An exposed strand edge beside a greasy helix face poses a double chemical problem: backbone amides and carbonyls need hydrogen-bond partners, while the neighbouring side chains need nonpolar cover. Such a site, on a hotdog fold thioesterase from Erythrobacteraceae, was the target for a nanobody. Every structure and every verdict on binding below came from computation, and none was measured.

Target sequence: MGLRMLDQHMNYRDMAHGGVLSTFADVAMSWQVHASEDPPLPVSTITLAVNFLAPARLGDWLVADMRIDRLGKRVAYCSGHILRGEEVLATATASFAVIRRI

Starting nanobody: QVQLQESGGGLVQAGDSLRLSCAASGRTFSINAMGWFRQAPGKEREFVAASGRNTYYADSVKGRFTISRNNAKNTVYLQMNSLKPEDTAVYYCVAAQMFLSIGGIEIFIAPYWGQGTQVTVSS

Predicted structure:
């Protein structure tokens, strides 16, 4: 498993670094596009912008509330939030290259 | 699209048991985790239990609640024993296409939610 590096994402107060939330946002939005079609639609990230509003902490249970704003032939655009309960921890926007094999 | 239908809620006395069920239908091949959240009046929705590669429980329900799945039926169950008035809430089923854990922080990705089932525990 390639997860033995994950403990390096925690800060000295058991709070997640911004990189953890950025990874969650990137994966959540790319997965939204990937899973929007059958067979799945491969994508790669072009841009990712994240605003960090509050830290995530060890033991938090989060929800990614993401949407596809536009699914074009070559580019998809997404936005959304990472939430703990009703609290927004991060807002995000992203664009993805869409890889179609016809 | 995935549709979730909860059942099994009701009114019970403290110390009683209930079993909740949630059946998923539709494009269920994309579901990799199922679980339960709950929301008491005037409070935020909170995590209860999840079943994916591993099983997870909120500290407040450990030892009293048991989550289980029947993958062939795309159904998740929550056995709730030793119910307390504090367990009174609307219980929502959740199904997720992906579940990630990084640094002890858990996230549900692309979740689908049920409509909820009321559990009321009187003293």

Residues are numbered sequentially along each chain, without an antibody numbering scheme. In the starting model, the binder's CDR3 ran along the strand edge, its G104, E106 and F108 pairing backbone to backbone with target G59, D60, L62 and A64. Other CDR3 side chains covered the target helix from V20 to W31, while binder F47, A50, Y56 and F99 gathered around target W61. Each variant was made from, and compared with, the best design so far, called the parent sequence.

With L100F in place, the binder appeared to underperform the parent sequence in the prediction. L100, in CDR3, had rested against target F24 and V27, and the phenylalanine variant could not be placed reliably. Both side chains are hydrophobic, so the wider, more rigid ring may have been a poor fit.

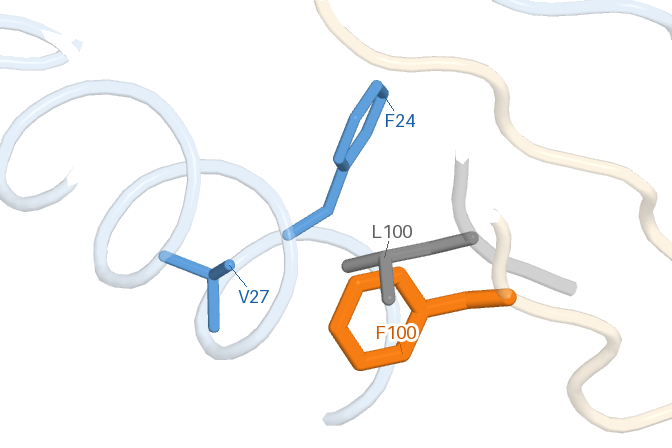
L100F beside target F24 and V27, with the old side chain gray, the new one orange and target residues blue. Only one of the repeated predictions is pictured each time, with dashes for its possible hydrogen bonds; the description keeps to bonds found in a majority of the models.

F108L+P111F: a far better binder, by prediction. At CDR3 position 108, leucine kept the backbone hydrogen bonds to target L62 and A64 but leaned on V63, where phenylalanine had leaned on W61. Binder F111 touched target V63, as proline had. Better cover of V63 or a loop freed from proline's constraint could have explained the gain, though this comparison did not separate the swaps. Both entered the parent sequence.

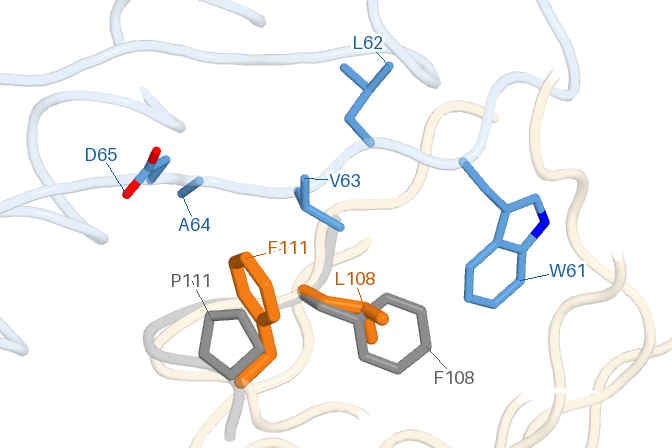
F108L+P111F along target W61, L62, V63, A64 and D65.

Upon L108N, the complex was predicted to form far less readily. Leucine had paired with the target strand and covered V63; with asparagine, no dependable binding geometry emerged. The two are similar in size, which suggested that the trouble was a polar amide on a nonpolar surface.

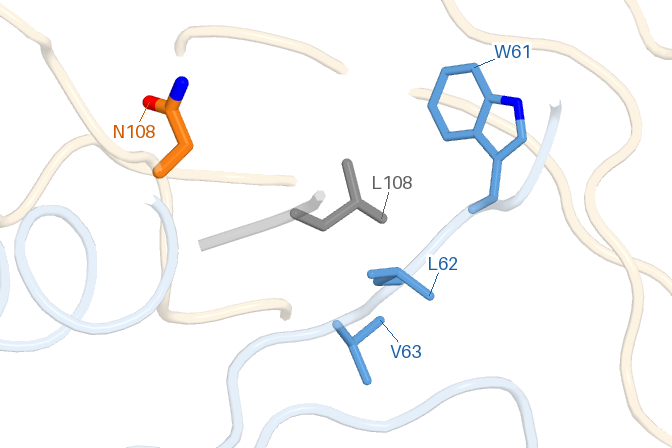
L108N laid onto the parent's pose, near target W61, L62 and V63.

It seemed that I102L+F111D left predicted affinity far lower. In CDR3, I102 had touched target V20, T23 and F24, and F111 had covered target V63. The variant's placement was uncertain. Burying aspartate's charge against valine would be costly, but the altered branching at 102 could also have contributed.

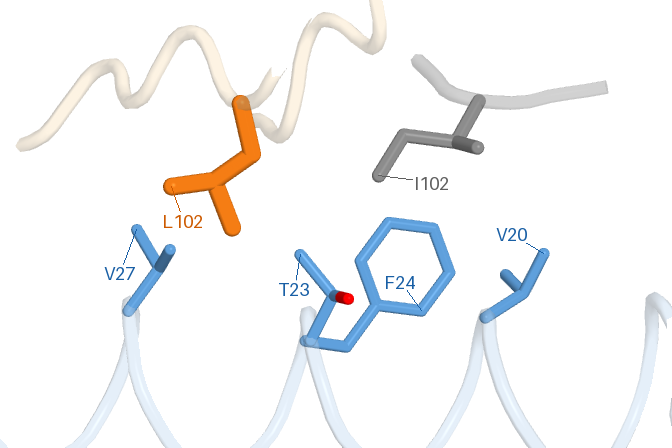
I102L laid onto the parent's pose, beside target V20, T23, F24 and V27.

Introducing I109V into CDR3 sharply lowered the binder's computed affinity. Valine still reached target A28 and W31, as isoleucine had. Elsewhere, binder L108 lost its contact with target V63, and binder I105 gained one with target A16. Removing a single carbon may have loosened the loop's fit, although these modest shifts did not fully explain so large a loss.

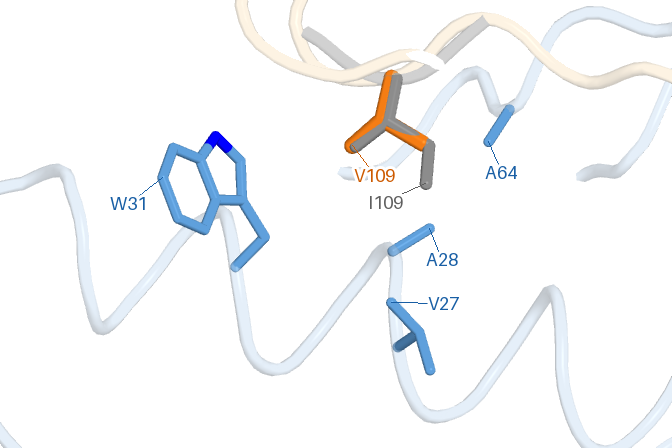
I109V among target V27, A28, W31 and A64.

If I had to sum up the prediction for I102Y+L108F in a word, it would be worse, and by a wide margin. Binder I102 had lain on the target helix and L108 on the strand, but the variant found no convincing position. Tyrosine may have crowded target V20, T23 and F24, while restoring phenylalanine may have undone part of the earlier gain.

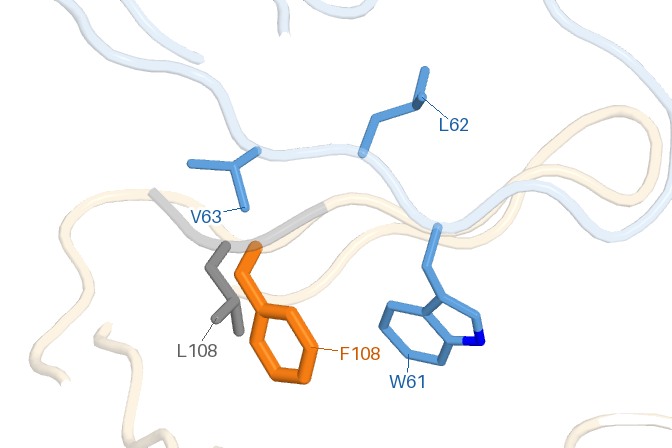
L108F next to target W61, L62 and V63.

With I109T in place, the binder was predicted to fall far short of the parent sequence. Isoleucine's contacts with target A28 and W31 gave way to an unresolved binding mode. Threonine keeps the branch near the backbone but is shorter and polar. Together with I109V, this suggested that the position needed isoleucine's full nonpolar bulk.

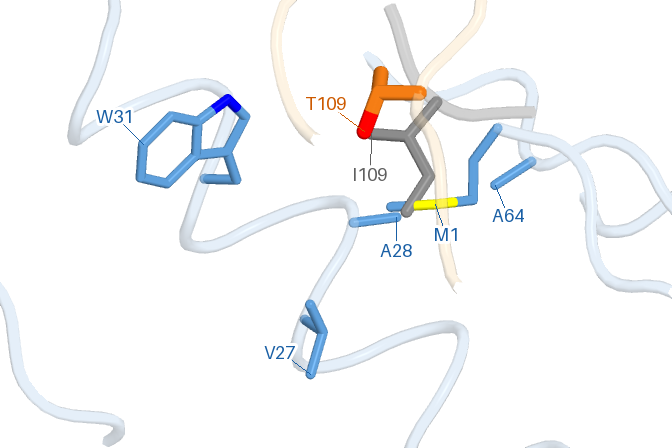
I109T with target M1, V27, A28, W31 and A64.

I107L+A110G: a worse binder in the calculation. Binder I107 had reached from CDR3 to target F24, L62, V63, A64 and I82, and leucine kept all but I82. Binder A110 had only grazed target W31 and Q32, and glycine made no lasting contact. Either the changed branching or glycine's extra backbone freedom might have been responsible.

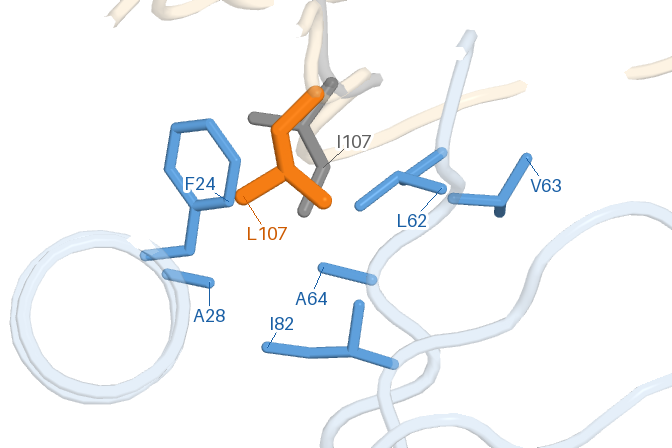
I107L among target F24, A28, L62, V63, A64 and I82.

Upon I107S+L108V, the modelled complex formed far less readily. The parent's I107 had filled the hydrophobic space between target F24 and the strand, with L108 lying over target V63. No trustworthy arrangement was found for the variant. Small, polar serine would plausibly leave that space underfilled, and valine would shorten the reach at 108.

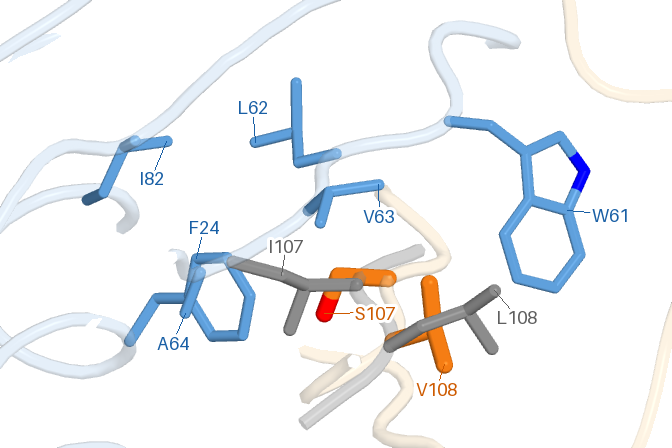
I107S+L108V near target F24, W61, L62, V63, A64 and I82.

E106Q, it seemed, left predicted affinity far higher. Glutamate at this CDR3 position had paired its backbone with target D60 and L62 and rested against W61. Glutamine kept all of this and added a hydrogen bond to W61. It also removed a negative charge near target D60, so both the new bond and an easier burial may have helped. The swap was carried into the parent sequence.

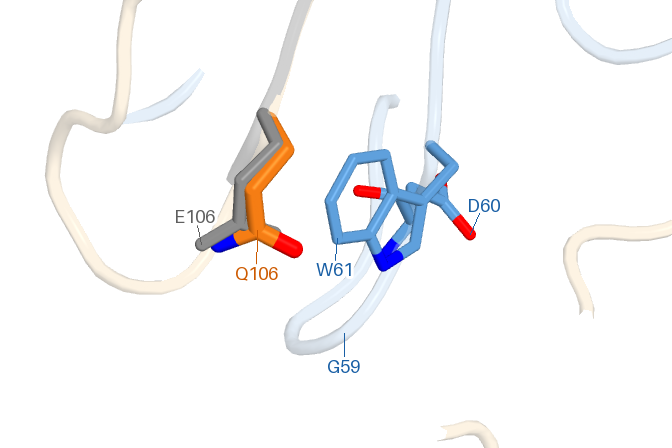
E106Q beside target G59, D60 and W61.

Introducing M98I greatly lowered the expected affinity. Methionine, early in CDR3, had spanned target V27 and W31, whereas the isoleucine variant had no well-defined position on the target. A slender, flexible chain could probably follow the helix surface in a way that a shorter, branched one could not.

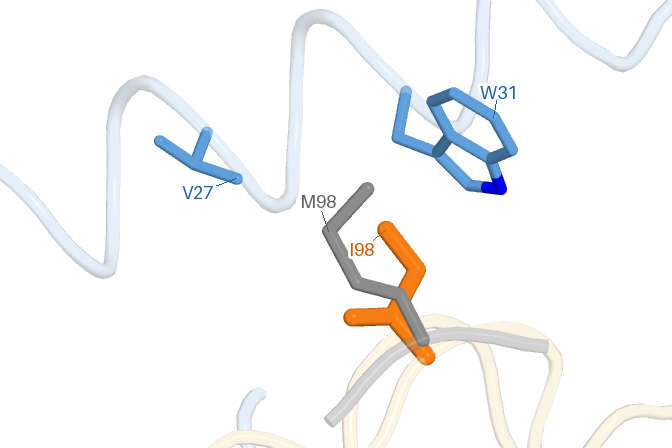
M98I against target V27 and W31.

In a word, the prediction for Q106E+L108F was worse, and greatly so. Binder Q106 had hydrogen-bonded to target W61 and L108 had covered target V63; the variant gave no reliable contacts to compare. These reversions left P111F as the only change from the start, suggesting that F111 could not sustain the gains alone.

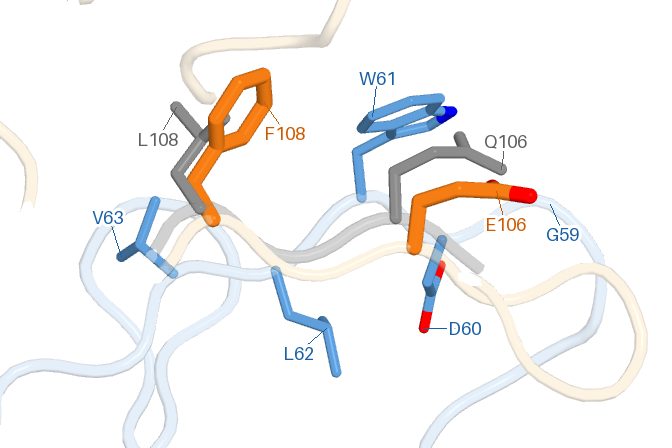
Q106E+L108F along target G59, D60, W61, L62 and V63.

With I105T+I109T in place, the modelled binder appeared to trail the parent sequence badly. I105, in CDR3, had nestled among target H17, F24, A56, R57 and L62, and I109 had met target A28 and W31. With a hydroxyl at each position, the complex could not be modelled with confidence. I109T had already been very damaging alone, so little could be concluded about I105T.

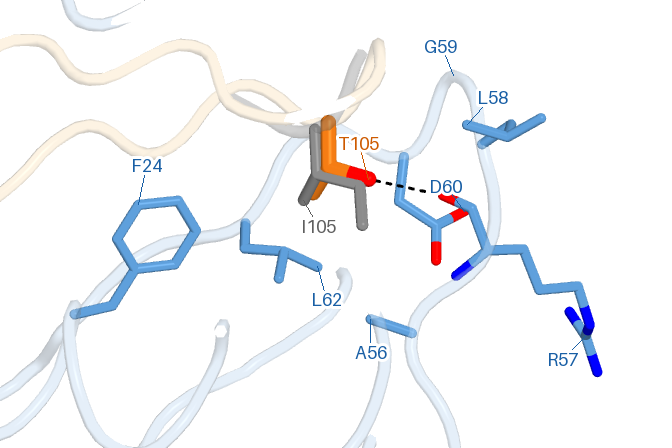
I105T among target F24, L62 and the loop from A56 to D60.

L100I+L108F: a far worse predicted binder. Isoleucine at 100 retained the contacts with target F24 and V27. Phenylalanine at 108 kept the backbone pairing and touched target W61 as well as V63. Binder W113 also gained target V63, while binder M98 lost target V27. The contacts offered no clear account of so large a drop, and touching more of the target was evidently no guarantee of a better fit.

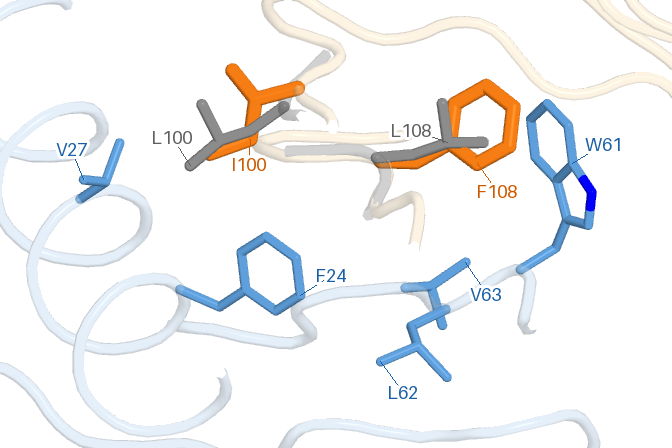
L100I+L108F with target F24, V27, W61, L62 and V63.

Upon I105F, the complex was expected to form much less readily. The ring kept target F24, A56 and R57 but exchanged H17 and L62 for V20 and L58. The binder's framework E44 also came near the like-charged target E87. The ring may have been too bulky to sit where isoleucine had, and the part played by repulsion was unclear.

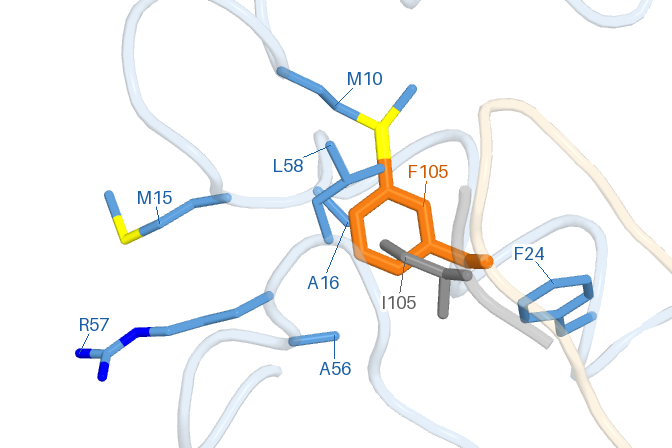
I105F among target M10, M15, A16, F24, A56, R57 and L58.

It seemed that Q97E+I107V left computed affinity higher. At the base of CDR3, glutamate preserved glutamine's hydrogen bond and packing with target W31. Valine at 107 kept target F24, L62, V63 and A64 and gave up I82. Leucine had lost I82 too, so that loss alone was unlikely to explain the earlier setback. Valine shares isoleucine's strand-favoring branch, which may have preserved the fit, but the contacts did not reveal which swap brought the gain. Both joined the parent sequence.

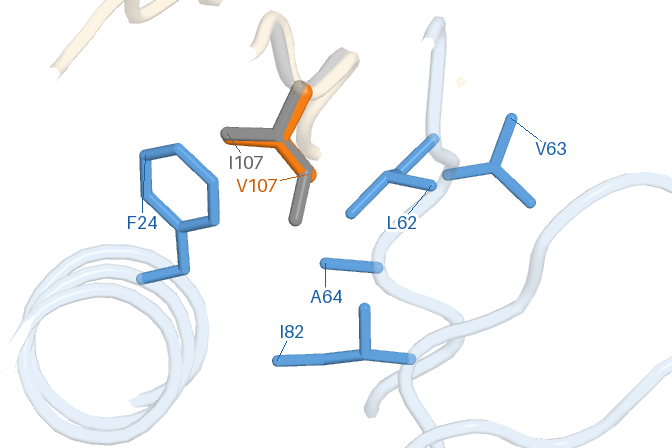
I107V among target F24, L62, V63, A64 and I82.

Introducing Y56L+E97M lowered predicted affinity steeply. Binder Y56, in CDR2, had lain against target W61, and E97 had hydrogen-bonded to target W31. The variant settled into no credible arrangement. One swap removed an aromatic ring and the other a strong hydrogen-bond acceptor, so the grip on either tryptophan, or both, may have suffered.

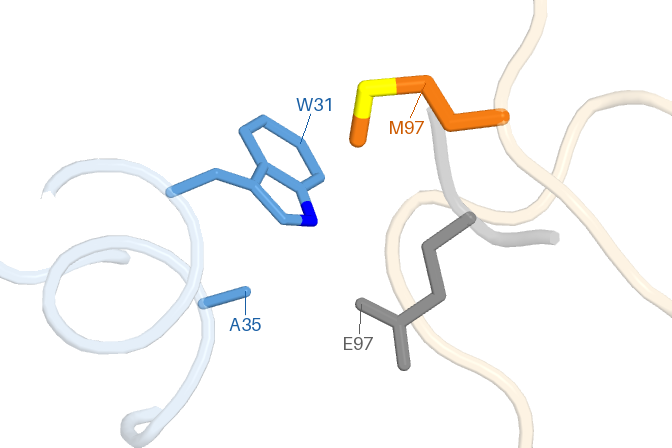
E97M laid onto the parent's pose, near target W31 and A35.

The best design overall carried Q97E+E106Q+I107V+F108L+P111F. It was predicted to bind far better than the starting nanobody, and its interface was modelled with confidence.

Final sequence: QVQLQESGGGLVQAGDSLRLSCAASGRTFSINAMGWFRQAPGKEREFVAASGRNTYYADSVKGRFTISRNNAKNTVYLQMNSLKPEDTAVYYCVAAEMFLSIGGIQVLIAFYWGQGTQVTVSS

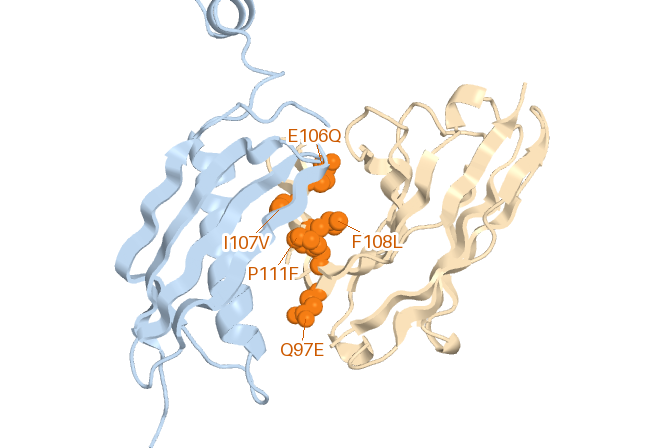
The whole final complex, with the target pale blue, the binder pale orange and the side chains that differ from the start as orange spheres.

Against this target, the predictions favored a CDR3 that paired with the strand edge and adjoining loop through the backbone of binder positions 104, 106 and 108. The clearest side-chain preference was neutral glutamine at 106, hydrogen-bonded to target W61. Leucine at 108 and phenylalanine at 111 were favored as a pair over target V63. So were glutamate at 97, a hydrogen-bond partner for target W31, and valine at 107, a compact branched residue between helix and strand. Binder F37, F47, A50, Y56 and F99 formed a largely aromatic surround for target W61, though none was tested alone.

Across the helix and neighbouring loops, the predictions favored closely fitted nonpolar side chains: binder M98, L100, I105 and I109, and also I102, which was only changed alongside other swaps. They argued against aromatic rings at 100 and 105, isoleucine at 98, shorter side chains at 109, and polar ones at 108 or 109. Every variant that restored phenylalanine at 108 also fared far worse, though always with a second swap. On this greasy surface, predicted binding depended on the length and branching of a side chain as well as on its hydrophobicity.